# A nanobody on the helices of an Acinetobacter regulator

The nanobody covers a largely helical surface of a Cro/CI family transcriptional regulator from Acinetobacter, where aliphatic side chains lie among charged and polar ones. All structures and outcomes here come from computational prediction and assessment of the interface, not from measurement.

Target sequence: MKRREACNLLGCNLLELSIKLNISDSAVAQWGDDRDIPKLREYEVLELVRINKAEAMSNLAMSSDLENIQN

Starting nanobody: DVQLVESGGGLVQAGGSLRLSCAASGFSIEYKPLYWGRQAPGKGREWVSDIDPYTGEAYYASSVKGRFTISRDNAKNTLYLQMNNLKPEDTALYYCVKVDPLFFGVINVWGQGTQVTVSS

Structure prediction before any mutation:
């Protein structure tokens, strides 16, 4: 995964990517555009994408249930 | 303007096939978390299928697994759903959605949907 691909997947810029991964902005800057990011960080990006989809699917189902219950 | 437009729905007899398309405009579908949902008359919304925006791995609801195939064509900026061996219980409004990659759990683009009606 390239750094640009990670940003596209998370809808963020480089600073926001560093925040989402809980690492320094200088660490993200040192990766560069042309090399793969560290494999641990690629795995973390993919996990965040999967969590987002799971949350969106859960919220869609809850939206239908909330039409039938109090809140 | 960001838009998702579904097509390919219609009336089909049980056991038949349809291919749905979800054409995106105003954004590239590459690296975007898109999925197919459906809503049957008088029922809640149901997730049907999605494709991992990086790995390309496909996922299906148990009710459609083995009968439906999701795919995407980045060059045509289009998401597809091939539906085979259709059953009356597949009758629904089929729609595609885009999950907001920044605000988790938020759907930020909705298609209007395409109607699929399966007669017995």
């Amino acid at each position: 995964m390239k750094r640009r691909e990670a940003c596209n997947l998370l809808g963020c810029n480089l600073l926001e990517l560093s925040i989402k991964l809980n690492i320094s902005d200088s660490a993200v800057a040192q990766w560069g555009d042309d090399r793969d990011i560290p494999k641990l960080r690629e795995y973390e990006v993919l996990e965040l994408v999967r969590i987002n989809k799971a949350e969106a699917m859960s919220n869609l189902a809850m939206s239908s249930d909330l039409e039938n219950i109090q809140n | 303007d960001v838009q998702l437009v579904e097509s390919g729905g219609g009336l089909v007899q049980a056991g038949g096939s349809l291919r749905l398309s979800c054409a995106a405009s105003g954004f590239s579908i590459e690296y975007k978390p898109l999925y197919w949902g459906r809503q049957a008359p008088g029922k809640g919304r149901e997730w049907v299928s999605d494709i991992d925006p990086y790995t390309g791995e496909a996922y299906y609801a148990s009710s459609v697994k083995g009968r439906f195939t999701i795919s995407r064509d980045n060059a045509k900026n289009t998401l597809y759903l091939q539906m085979n061996n259709l059953k009356p219980e597949d009758t629904a409004l089929y729609y595609c959605v885009k999950v907001d990659p920044l605000f988790f759990g938020v759907i930020n683009v909705w298609g209007q949907g395409t109607q699929v009606t399966v007669s017995s």

Numbering is sequential along each chain rather than by an antibody scheme. Each trial edits the best design so far, called the reference, and is compared with it.

## CDR1 and CDR2 at the center and the target's N-terminus

Trial 1 makes the CDR1 edit P33I, which is computed to be strongly favorable and becomes the reference. Proline touches only target K53, whereas isoleucine also reaches V49, plausibly covering more nonpolar surface. The pose shifts too: binder V106 settles against target N52, E55 and A56, while hydrogen bonds to N52 and S64 disappear. The benefit may therefore extend beyond the edited side chain.

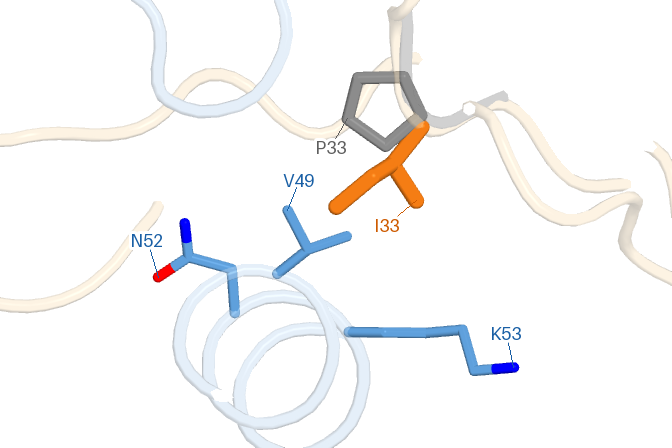
P33I beside target V49, N52 and K53, with the old side chain gray, the new one orange and target residues blue. These views use one predicted model apiece and draw its polar contacts as dashes; the text counts only contacts that most of the models share.

In trial 2, I33W is computed to be strongly unfavorable. Isoleucine lies against target V49 and K53, but the tryptophan variant cannot be placed reliably. The indole may be too large for this space.

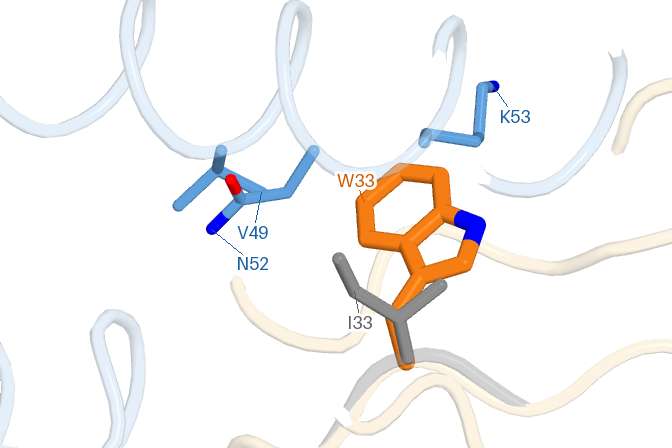
I33W laid onto the earlier design's pose, with target V49, N52 and K53.

Trial 3 pairs Y54L and Y59E in CDR2, and the result is computed to be unfavorable. Binder Y54 hydrogen-bonds to the backbone of target M1 and rests against M1, L9 and L46; leucine, which lacks the hydroxyl, only grazes M1 and L46. Binder E59 turns a marginal contact with target K53 into a salt bridge. Losing Y54 probably outweighs that gain, though the edits are not tested separately.

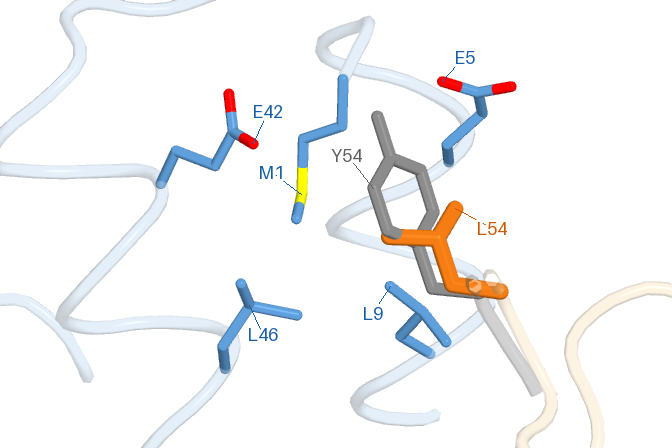
Y54L among target M1, E5, L9, E42 and L46.

## CDR3 and CDR1 along the helix from V49 to L60

The CDR3 edits of trial 4, V99F and G105N, are together computed to be strongly unfavorable. In the reference, V99 meets target A56 and G105 skims E55, but the variant has no dependable placement. Crowding by the ring or loss of glycine's backbone freedom could be responsible.

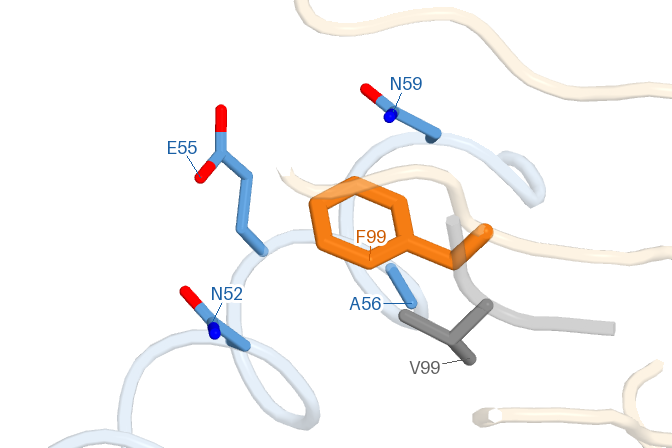
V99F near target N52, E55, A56 and N59.

Trial 5, I33Q, is computed to be strongly unfavorable. The prediction yields no trustworthy complex to inspect. A flexible side chain ending in an amide is presumably a poor substitute for isoleucine against target V49 and K53.

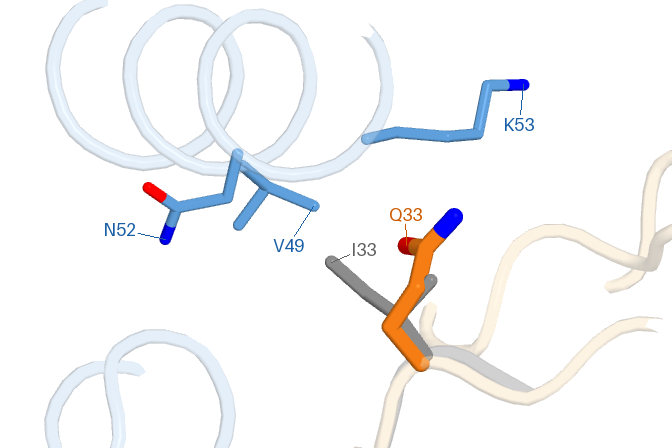
I33Q laid onto the earlier design's pose, with target V49, N52 and K53.

For trial 6, V106L in CDR3, the effect is computed to be strongly unfavorable. Valine sits against target N52, E55 and A56, with a backbone hydrogen bond to N59. Leucine holds no consistent contact, the pose moves, and binder N108 loses its hydrogen bond to the A56 backbone. The longer side chain seems not to fit so close to the helix.

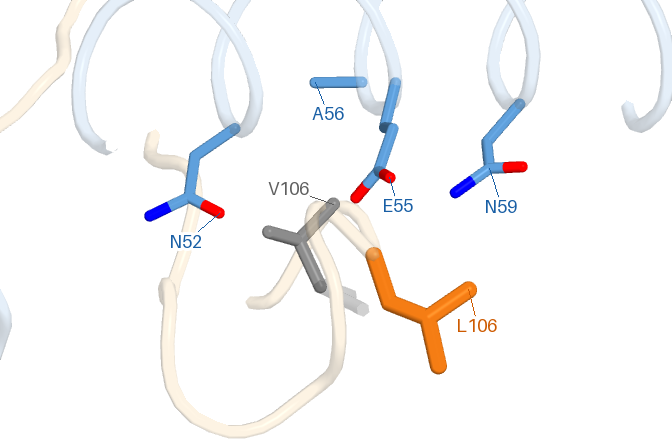
V106L with target N52, E55, A56 and N59.

Trial 7 introduces V99I, which is computed to be unfavorable. Isoleucine keeps valine's contact with target A56 and adds K53, while backbone hydrogen bonds appear from binder R45 to target S64 and binder F103 to target K20. These gains do not explain the outcome, although room beside A56 may be limited.

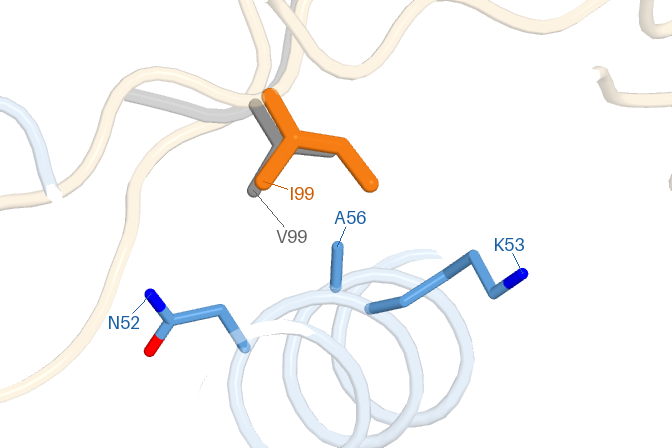
V99I beside target N52, K53 and A56.

I33D, in trial 8, is computed to be unfavorable. Aspartate forms a salt bridge with target K53 but gives up V49. Elsewhere, binder D50 gains target M57, binder Y31 leaves N8, and binder R45 loses its salt bridge to E67. Charge pairing apparently does not repay the lost nonpolar contact and the cost of desolvating a carboxylate.

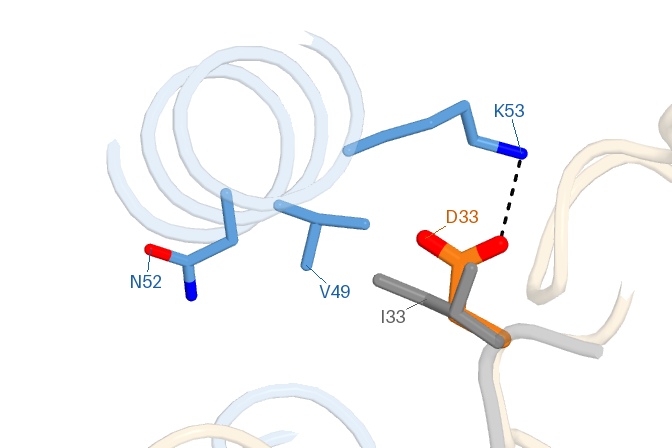
I33D with target V49, N52 and K53.

Trial 9 makes Y35M in CDR1; it is computed to be favorable and is carried forward. Tyrosine contacts only target M57 in the reference, while methionine spans K53, A56 and M57. Its flexible chain probably follows the helix more closely than a rigid ring can. Binder I33 now also reaches target N52, binder N108 leans on A56, and binder F103 gains its backbone hydrogen bond to K20.

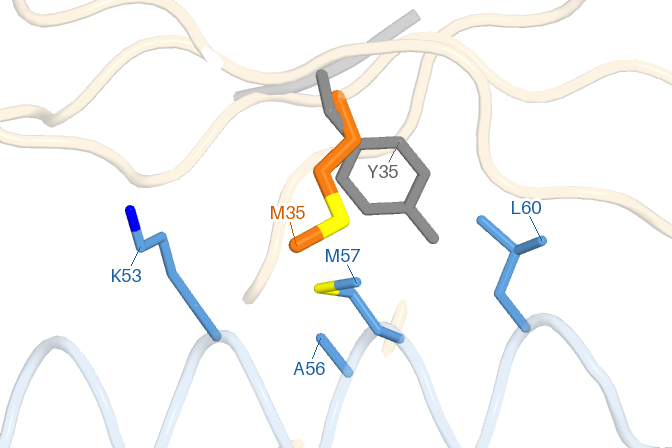
Y35M against target K53, A56, M57 and L60.

## The CDR3 rim and the CDR1 face

Trial 10 combines P101V and I107R in CDR3, a pair that is computed to be favorable and joins the reference. Valine keeps proline's contact with target L10, and neighboring binder L102 gains a backbone hydrogen bond to K20. Arginine trades isoleucine's contact with target I69 for a faint one with E67, whose salt bridge to binder R45 is lost. Removing proline may let the loop relax, but neither edit can be credited alone.

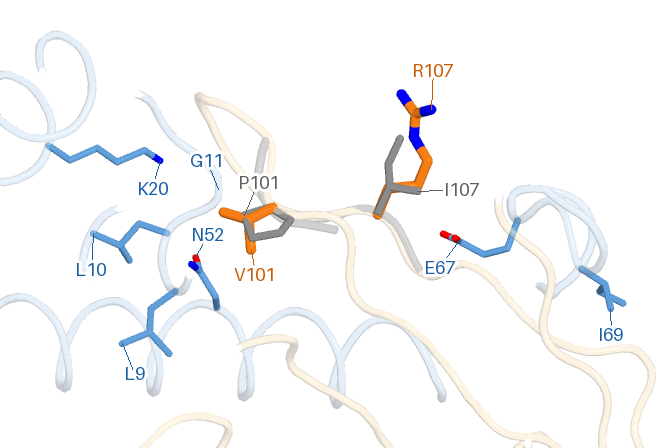
P101V and I107R with target L10, K20, E67 and I69 among the surrounding residues.

In trial 11, I29F with the reversion M35Y is computed to be unfavorable. Neither residue at binder position 29 engages the target consistently. Tyrosine at 35 touches target M57 and L60 but abandons K53 and A56, and binder I33 loses N52. This agrees with the preference for methionine in trial 9, though I29F could contribute indirectly.

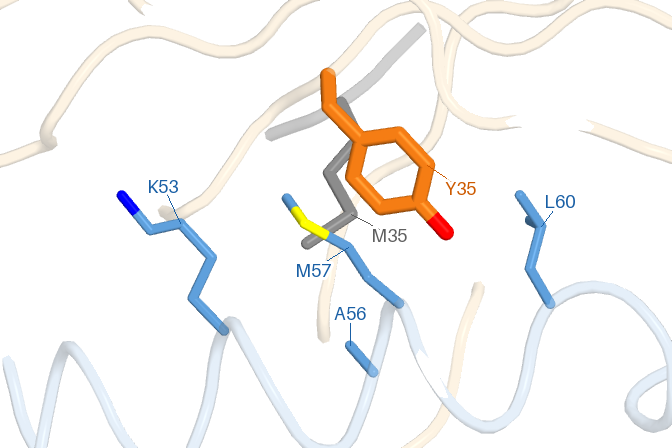
M35Y against target K53, A56, M57 and L60.

Y31Q and I33L, the CDR1 edits of trial 12, are jointly computed to be unfavorable. Glutamine preserves tyrosine's contacts with target E5, N8 and L9 and adds a hydrogen bond to N8. Leucine retains K53 but loses V49 and N52, and binder M35 also leaves K53. The contacts make leucine the likelier cause, without isolating it.

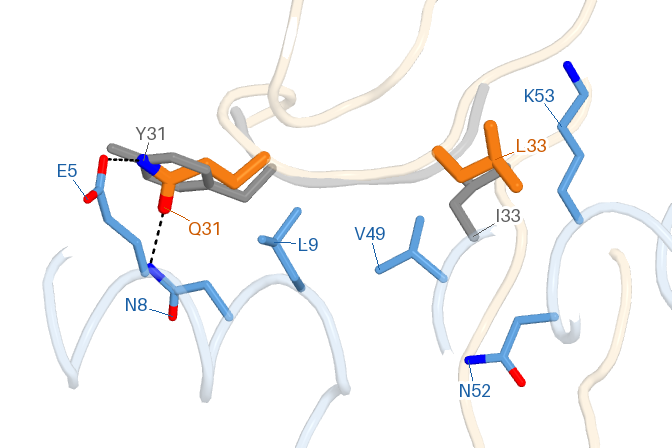
Y31Q and I33L with target E5, N8, L9, V49, N52 and K53.

Trial 13, F103L in CDR3, is computed to be about neutral, so the reference stands. Leucine keeps the contact with target E16 and the backbone hydrogen bond to K20, losing only I19. The ring's extra reach appears to matter little.

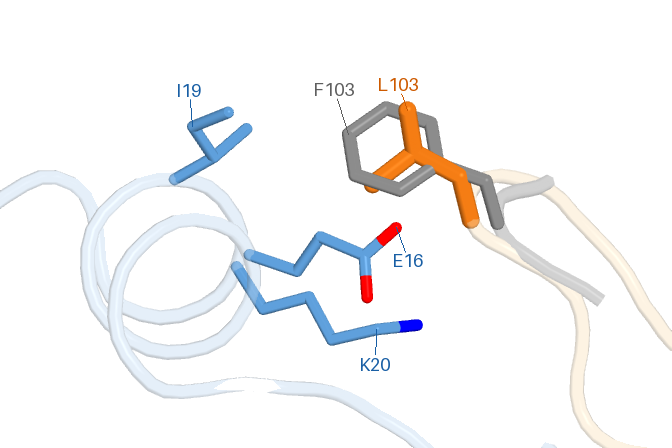
F103L beside target E16, I19 and K20.

With G105Y in trial 14, the computed outcome is essentially unchanged, and glycine stays. Both residues merely brush target E55, suggesting that the ring finds room outside the interface. Binder L102 loses its hydrogen bond to K20 at no evident cost.

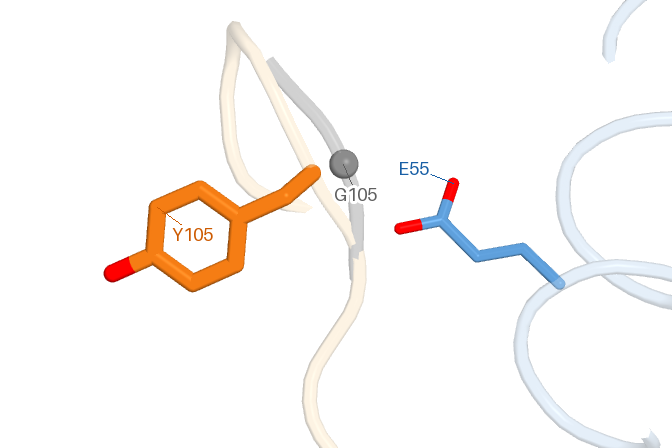
G105Y next to target E55.

## The central helix around N52 and A56

Trial 15 makes I33V, which is computed to be unfavorable. Valine holds target K53 but misses V49 and N52, and framework W110 loses target L60. Valine shares isoleucine's beta branch, so branching seems insufficient without the additional carbon.

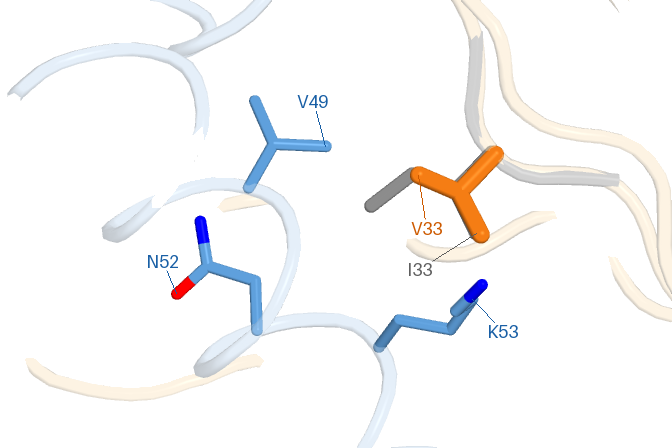
I33V with target V49, N52 and K53.

In trial 16, I33L together with the CDR3 edit N108Y is computed to be strongly unfavorable. Leucine again loses target V49 and N52. Tyrosine still touches A56 but lacks asparagine's hydrogen bond to its backbone. Binder V101 also exchanges target L10 for N52, and binder W47 and L102 lose L60 and K20, respectively. The setback exceeds that of trial 12, hinting that N108 matters, although it is never edited alone.

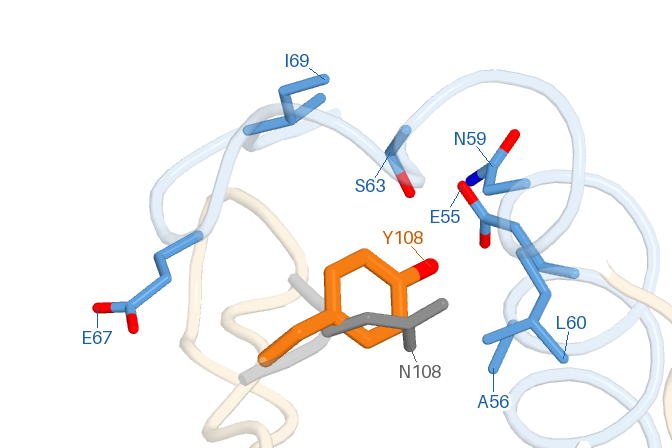
N108Y near target E55, A56, N59 and L60.

## What the target wants from a binder

The best design is the one from trial 10, carrying P33I, Y35M, P101V and I107R. It is computed to be far more favorable than the start, with moderate confidence in its predicted interface.

Final nanobody: DVQLVESGGGLVQAGGSLRLSCAASGFSIEYKILMWGRQAPGKGREWVSDIDPYTGEAYYASSVKGRFTISRDNAKNTLYLQMNNLKPEDTALYYCVKVDVLFFGVRNVWGQGTQVTVSS

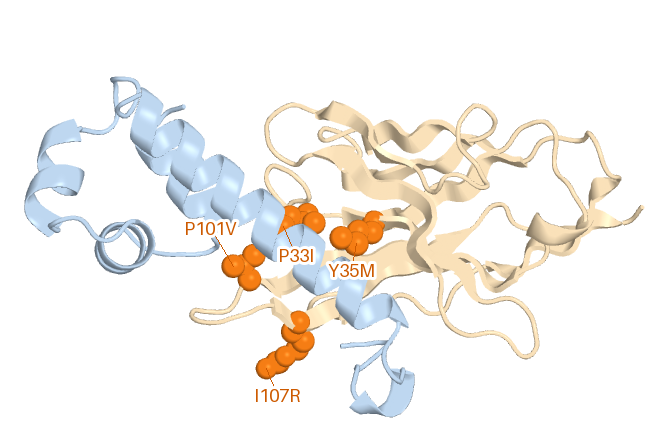
The final complex, with the target pale blue, the binder pale orange and side chains that differ from the start as orange spheres.

The predictions favor closely fitted nonpolar side chains along the target helix from V49 to L60. On the binder, that means isoleucine at 33 against V49, N52 and K53, methionine at 35 across K53, A56 and M57, and compact valines at 99 and 106 beside A56. Paired edits give less direct support for keeping binder Y54 and N108, which hydrogen-bond to the target backbone, and for V101 with R107. Binder D50 pairs with target K53, and framework R45, W47 and W110 cover L60, but these remain untested.

Binder positions 103 and 105 tolerate leucine and tyrosine, respectively, without gain. The predictions disfavor shorter, polar or bulky aromatic residues at 33 and extra bulk at 99 or 106. On this surface, a new salt bridge or hydrogen bond is not expected to make up for a lost nonpolar fit.